# Reading a nanobody interface on a hemerythrin-like protein

Our target is a hemerythrin-like domain-containing protein from Asticcacaulis: MNDLRLEAGLCDLNGRHDLYGFIHKGLRKAQAEMLVRLGNEDMITASGRQTLADLRRLLALAALHIQHEETFVHPHMEDAALLERQHDHHRDTFQRLENLIRGIEGAPSALVPAHARRLYLAFGHYVAQDLLHMYEEETVAQPHLWAAMTDAQIGAIEGAIMSSISPQNMAAFMDLIVPALSPAERATLPVAKI

Our starting binder is a nanobody: QVQLQESGGGLVQAGGSLRLSCAASGTSIFAYPVGWYRQAPGKEREFVATIIGSVLTDYADSVKGRFTISRDNAKNTVYLQMNSLKPEDTAVYYCAVDIGSRRGNIYWGQGTQVTVSS

Predicted complex (target, then binder):
Amino acid sequence: MNDLRLEAGLCDLNGRHDLYGFIHKGLRKAQAEMLVRLGNEDMITASGRQTLADLRRLLALAALHIQHEETFVHPHMEDAALLERQHDHHRDTFQRLENLIRGIEGAPSALVPAHARRLYLAFGHYVAQDLLHMYEEETVAQPHLWAAMTDAQIGAIEGAIMSSISPQNMAAFMDLIVPALSPAERATLPVAKI
Amino acid sequence: QVQLQESGGGLVQAGGSLRLSCAASGTSIFAYPVGWYRQAPGKEREFVATIIGSVLTDYADSVKGRFTISRDNAKNTVYLQMNSLKPEDTAVYYCAVDIGSRRGNIYWGQGTQVTVSS
Repeated sequence: MNDLRLEAGLCDLNGRHDLYGFIHKGLRKAQAEMLVRLGNEDMITASGRQTLADLRRLLALAALHIQHEETFVHPHMEDAALLERQHDHHRDTFQRLENLIRGIEGAPSALVPAHARRLYLAFGHYVAQDLLHMYEEETVAQPHLWAAMTDAQIGAIEGAIMSSISPQNMAAFMDLIVPALSPAERATLPVAKI
Repeated sequence: QVQLQESGGGLVQAGGSLRLSCAASGTSIFAYPVGWYRQAPGKEREFVATIIGSVLTDYADSVKGRFTISRDNAKNTVYLQMNSLKPEDTAVYYCAVDIGSRRGNIYWGQGTQVTVSS
């Protein structure tokens, strides 16, 4: 990461369309809370099993999110190769995390704590990588999009993403995003005003 | 190179069931959107169901409650369980995976015929 770009204001919004901010706030919040839950709960309990179900849902939303970026955003970038390599690594990690969840579900009760610790460590590692990835998108990729496109063009990309999402999946994304927004940000949402 | 192979089609009486399989090779499809589509004679190909990860599913209204999409990550395979089949379900069923527009388009299987007799 190049913190000098951030400190110099080169990543400031300056009234520009923020394509990444809302969904990334949602993912950051959900990942932080999930990391806490994975550390706090015994996976042999009903509450622990619900945490595993919630993790599967979070991973599926994360997978859909990176698919949206590759389908709708990356074609407008001069070079998305780094981001797409990071996405490929994320996809491999989603498969490994699913396998770790299944390992917990199939383990004898006495071995559940060891399997749960493997999941906890692997998820924490994923969160660290994803925080760096999202930082790259917001501090490098987004300024490049602003330089290349008008806000109307960026808004059209966002509209295409939203139109591609089923009502069920849109509700799931909004449940992720809305609690993660500031009050000022929530006030800008069309659904919040209706 | 992703290759998709459907299987499990056939002839079945109305009210019956079939399970379709879509086996992928070349790469893992777990984290990509995978869907089932169908095309009846003289009609456009239509969406049936999608799955992302292990739990994020969606269905066409015409099949909700009768069809279930699922997957087996270890076998790199996606399934379509079709219950309460109707003659209107008669079509060639295709699976498809969307691996992103930048690296190519949607990859399609060859299709498997489902025929529902009344």

The site is largely helical. The binder's CDR1 lies mainly against target R91, F94, Q95 and E98, CDR2 covers the stretch from R56 to L64 and reaches S166 and N169, and CDR3 meets Q67 and nearby acidic residues. Numbering runs sequentially along each chain, without an antibody scheme.

Every structure and change in binding here is predicted, and none is measured. We compare each variant with the parent, meaning the best design so far. Replacements always refer to the binder.

## The three binding loops

We begin with A31L and V55Y. In silico, this variant's affinity falls far below the parent's. In the parent, A31 sits against target R91 and F94, and V55 against target R56 and R57. The variant has no reliable pose, so crowding by the larger side chains is only a guess.

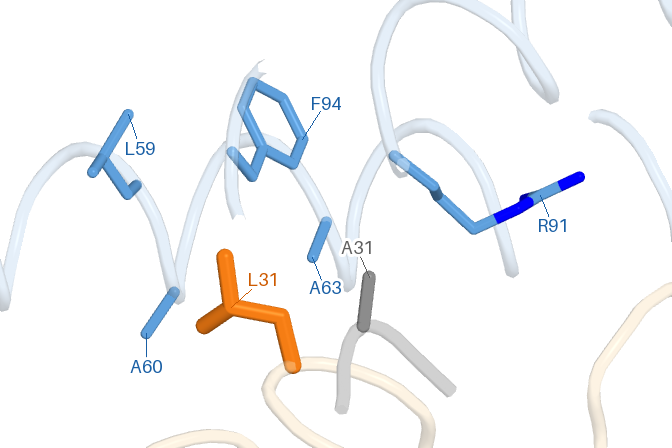
A31L near target A60, A63, R91 and F94, with the old side chain gray, the new one orange and target residues blue. The close-ups each come from a single predicted structure, whose polar contacts are dashed; the text counts only contacts that most of the models share.

Next come R102K and I106K in CDR3. Relative to the parent, they are predicted to favor complex formation, and we keep both. R102 gives up a hydrogen bond to the target's H74 backbone and contact with E84, while neither lysine finds a steady partner in this model. The contacts do not explain the gain.

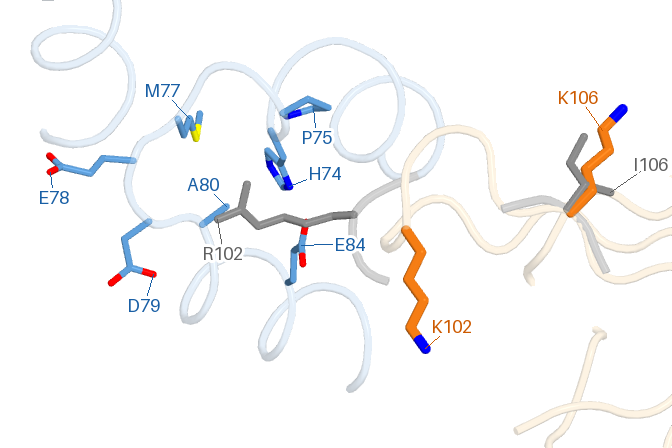
R102K and I106K, with target H74, E78, D79 and E84.

After S28N and P33K, the binder is expected to lose affinity. N28 keeps the serine's hydrogen bond to target Q95 and lies closer against it. Where P33 rested against target Q67, K33 makes a backbone hydrogen bond, and binder I52 gains contact with target A63. Added contacts evidently need not help, and losing proline's rigidity may be the cost.

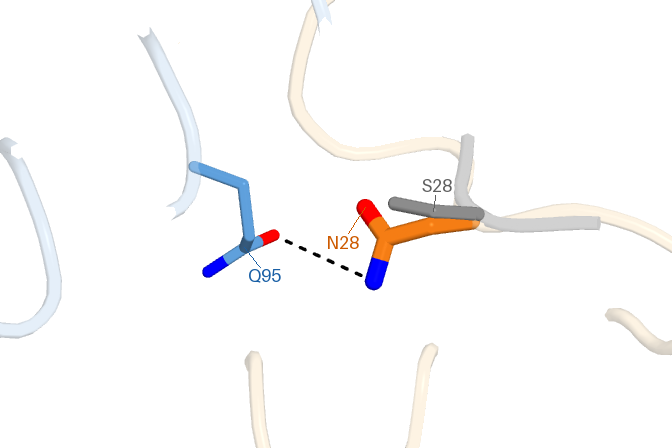
S28N beside target Q95.

## Around target Q67 and E70

Should V34T and I99L be adopted, the target is predicted to be held more tightly, so this becomes the parent. Position 34 has no steady target contact either way. I99 grazes target Q67, and L99 grazes E70 too. Nearby, binder S101 gains a hydrogen bond to target E84, suggesting an indirect benefit through the shape of CDR3.

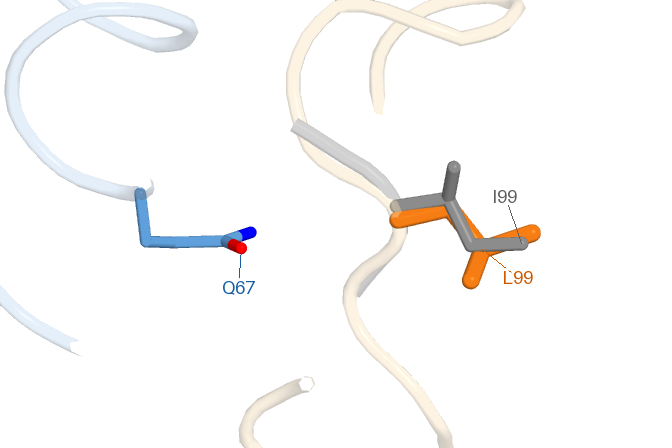
I99L beside target Q67.

With P33D and K102L in place, modelled binding is much weaker than the parent's. D33 trades proline's contact with target Q67 for a backbone hydrogen bond. In this parent, K102 forms a salt bridge with target D88, though close to the positive R91; leucine merely brushes E70. Binder S101 also loses target E70 and E84. Removing a positive charge beside these acids plausibly hurts, but proline is gone too.

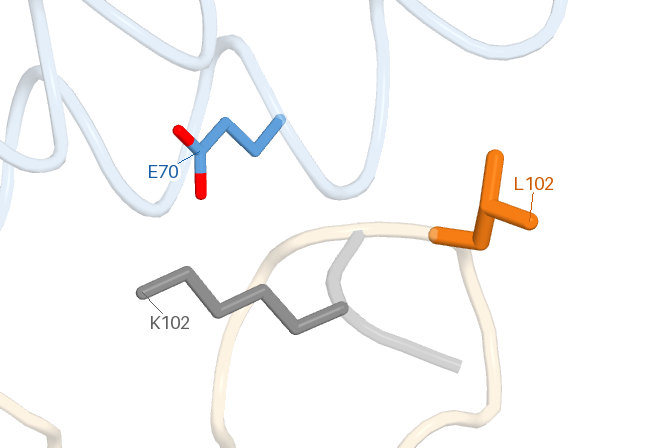
K102L near target E70, with the old binder laid onto the new pose.

Now take I52V and G100M. The computed affinity declines sharply. I52 lies against target A63 and L64, whereas the shorter valine contacts A60. G100 only skims target Q67 and T71, while methionine presses against Q67 and E70, and binder S101 again loses both partners. The bulk may displace CDR3, or valine may underfill its hydrophobic patch.

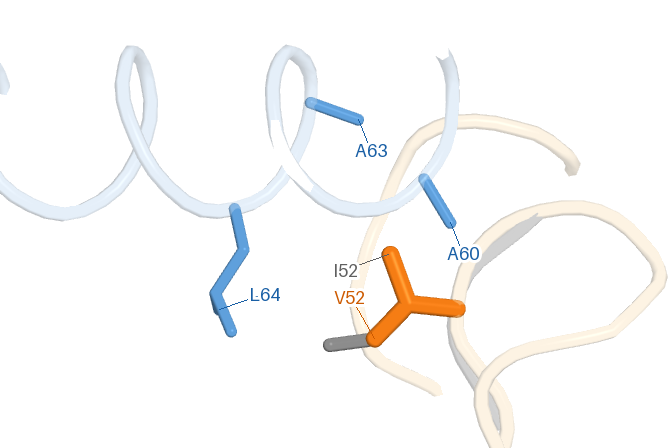
I52V with target A60, A63 and L64.

## CDR2 and the loops beside it

Relative to the parent, S28I and L56T are predicted to strongly disfavor complex formation. S28 hydrogen-bonds to target Q95, and L56 nestles against target A60, L61 and N169. The variant cannot be placed with confidence. Still, isoleucine lacks serine's hydroxyl, and threonine offers less nonpolar surface than leucine, so either could matter.

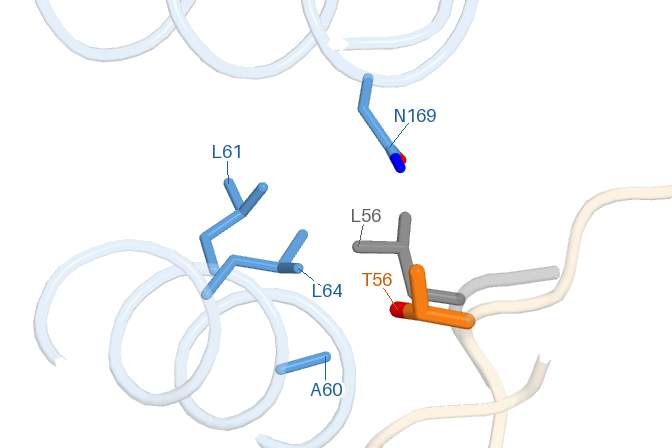
L56T with target A60, L61, L64 and N169.

After I29T and G100S, the model shows a gain in affinity, and both are carried forward. Position 29 has no steady target contact before or after. S100 skims target Q67 but no longer T71, and binder A31 loses contact with target F94. The contacts offer no explanation; perhaps serine steadies the loop, or threonine suits solvent better.

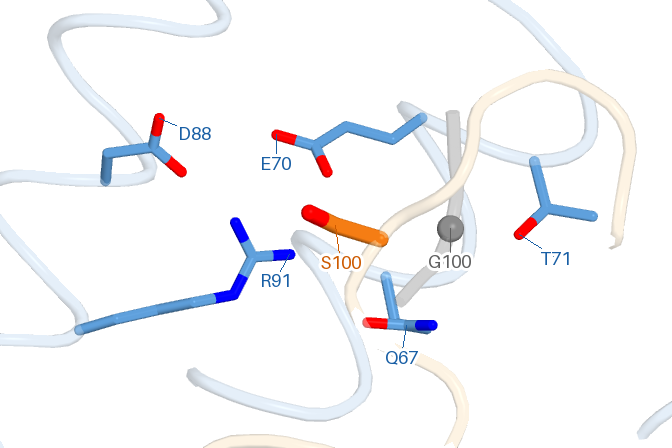
G100S with target Q67, E70, T71, D88 and R91.

Should S28E and I52Q be adopted, the predicted hold on the target becomes far weaker. E28 loses the hydrogen bond to target Q95 and hardly reaches it. Q52 keeps isoleucine's neighbors, target A60 and L64, and adds A63, but a polar amide probably suits that greasy surface poorly. Binder T57 also loses its backbone hydrogen bond to target Q168.

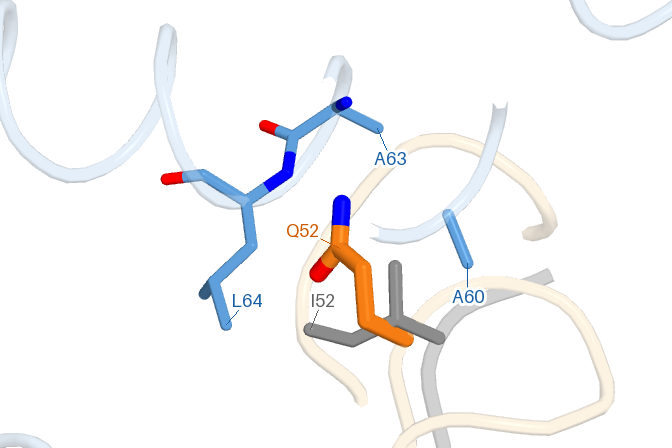
I52Q with target A60, A63 and L64.

With D58K and D98T in place, computed binding is much weaker. In the parent, D58 hydrogen-bonds to target S166, and D98 holds target Q67 through both backbone and side chain. No trustworthy pose emerges for the variant. Two hydrogen-bond-accepting carboxylates disappear together, so we cannot apportion the loss.

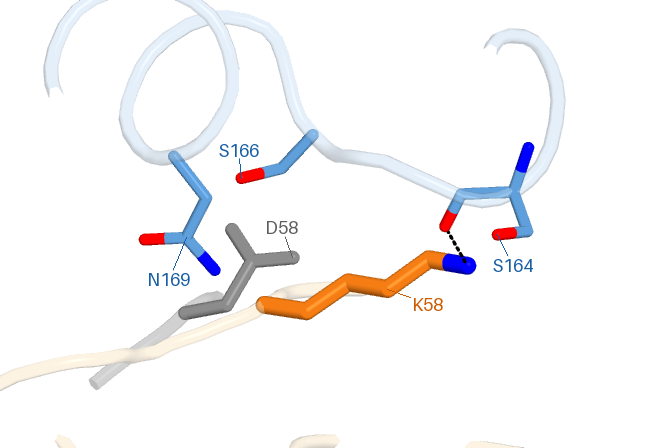
D58K with target S164, S166 and N169.

Consider V55E and S100Y. In silico, affinity drops far below the parent's. V55 fits against target R56 and R57, and glutamate might seem a natural partner for arginines. Yet it forms no salt bridge and only grazes them and A53. Y100 loses serine's light contact with target Q67. As with methionine, a large residue at 100 accompanies a large loss.

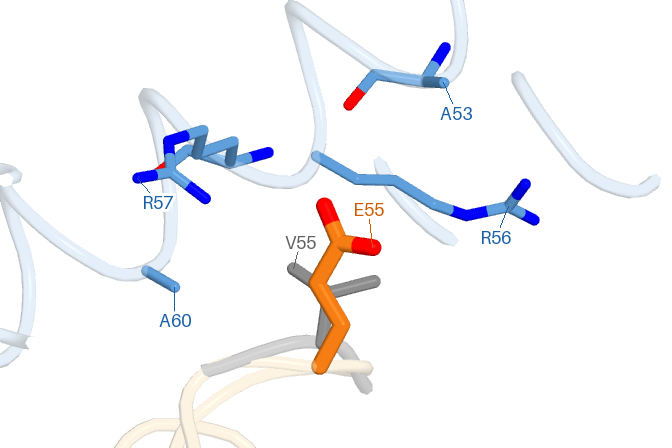
V55E with target A53, R56, R57 and A60.

Relative to the parent, T57S and K102N seem, in the model, to disfavor complex formation. S57 loses the backbone hydrogen bond to target Q168, retaining faint contact there and with N169. K102, now salt-bridged to target E84, gives way to an asparagine with no steady partner. New hydrogen bonds from binder N73 to target N99 and binder S100 to target E70 apparently do not compensate.

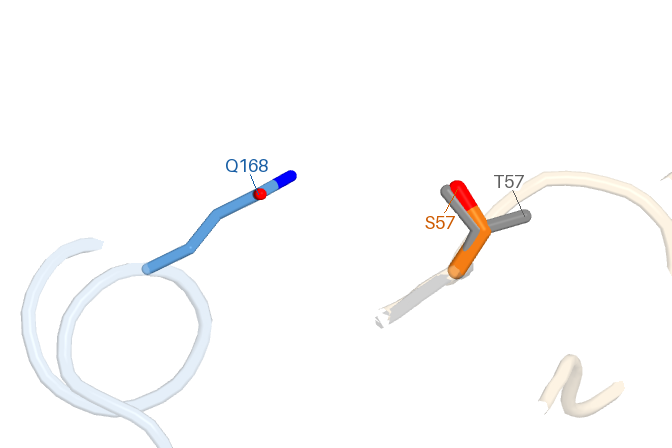
T57S beside target Q168.

## Position 98 and the nonpolar contacts

After L56P and D98S, the binder is expected to show a loss in affinity. L56 touches target A60, L61, L64 and N169, and proline holds none of them steadily. S98 keeps only the backbone hydrogen bond to target Q67. Binder S54 gains a hydrogen bond to target E98, and V55 reaches target A60, but both replacement side chains seem too short for their predecessors' jobs.

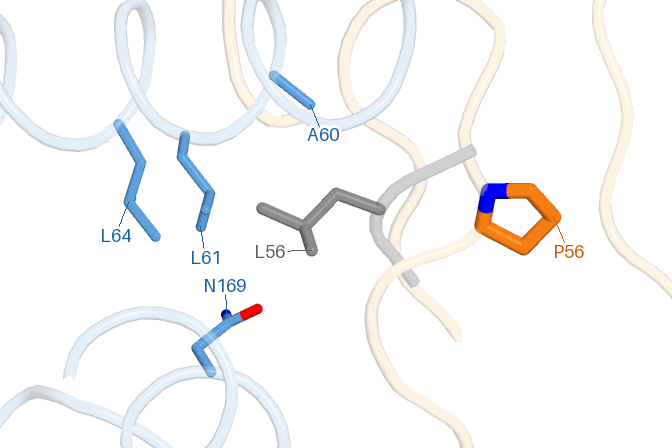
L56P with target A60, L61, L64 and N169.

Should V55Q and D98M be adopted, the target is predicted to be held far more weakly. Like glutamate, Q55 only brushes target A53, R56 and R57, losing valine's close fit. M98 retains the backbone bond to target Q67 but cannot replace the carboxylate's. The bond from binder T57 to target Q168 also goes.

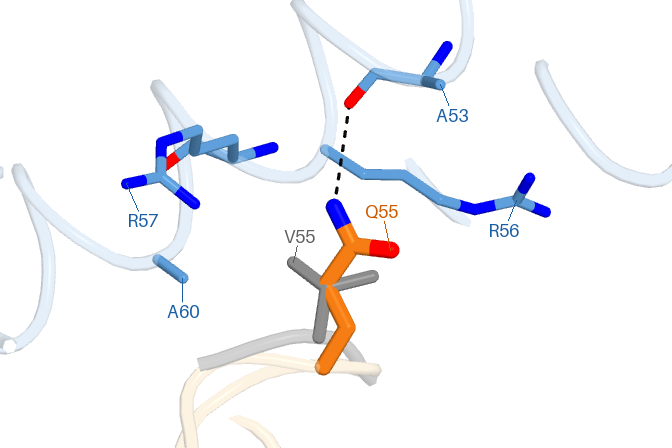
V55Q with target A53, R56, R57 and A60.

With F30I and D98N in place, predicted binding is weaker than the parent's. F30 spans target F94, Q95 and E98; isoleucine misses F94. N98, despite its similar shape, loses both hydrogen bonds to target Q67. Binder S28, A31 and N73 gain contacts with target Q95, F94 and E98 respectively, while binder T57 and D58 lose their bonds to target Q168 and S166. The binder may be tilting toward CDR1.

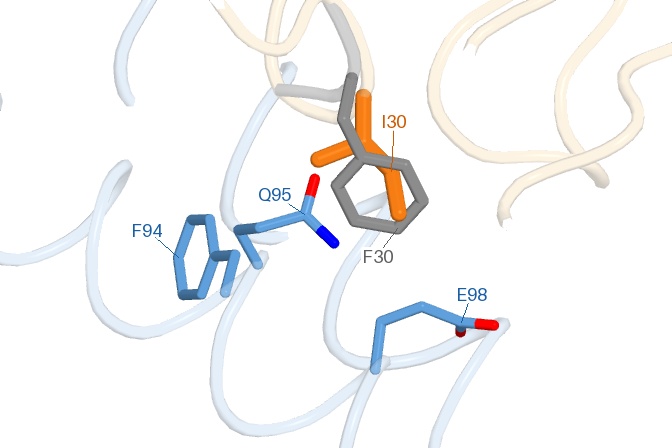
F30I with target F94, Q95 and E98.

Take F30S and Y32S. In silico, affinity falls far short of the parent's. S30 exchanges the ring's broad contact for a hydrogen bond to target Q95, and S32 scarcely reaches target R91, where tyrosine rested. Binder S28, A31 and N73 make the same gains as in the previous variant, and T57 again loses its bond. Small hydroxyls appear to be poor substitutes for two aromatic faces.

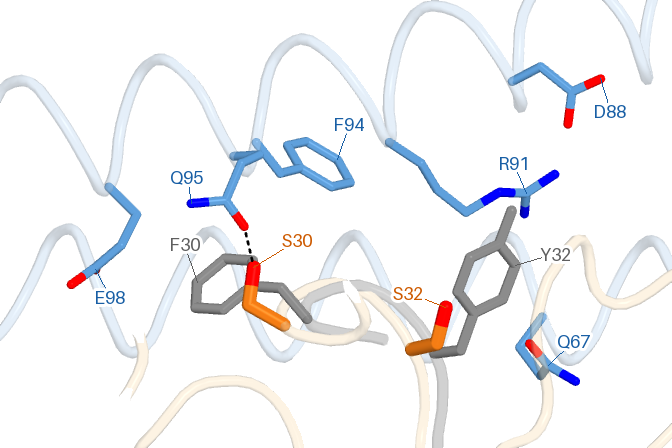
F30S and Y32S with target R91, F94, Q95 and E98.

## What this target wants

The best design carries I29T, V34T, I99L, G100S, R102K and I106K. It is predicted to bind far better than the start, with a confidently modelled interface: QVQLQESGGGLVQAGGSLRLSCAASGTSTFAYPTGWYRQAPGKEREFVATIIGSVLTDYADSVKGRFTISRDNAKNTVYLQMNSLKPEDTAVYYCAVDLSSKRGNKYWGQGTQVTVSS

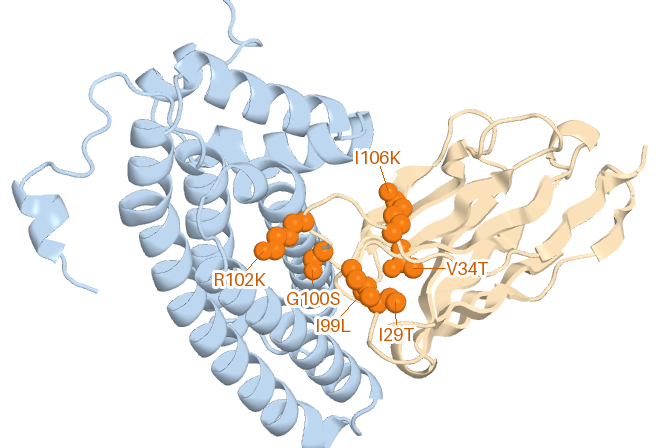
The whole final complex, target pale blue and binder pale orange, with side chains that differ from the start as orange spheres.

Because replacements come in pairs, our preferences for single positions are inferences. In CDR1, the predictions favor aromatic F30 against target F94, Q95 and E98, and Y32 against R91, supported by S28 bonding to Q95, a small A31 and a rigid P33. In CDR2, they favor aliphatic I52 and L56 over the target's A60 and L64 patch, compact V55 against R56 and R57, and hydrogen bonds from T57 to Q168 and D58 to S166. In CDR3, they favor D98 for target Q67, a small residue at 100, and lysine at 102 near target E84 and D88.

The predictions argue against shrinking the nonpolar contacts or making them polar, adding bulk at 100, and removing the charge at 98 or 102. The gains come from replacements at the margins of the interface or outside it, with the central side chains left intact.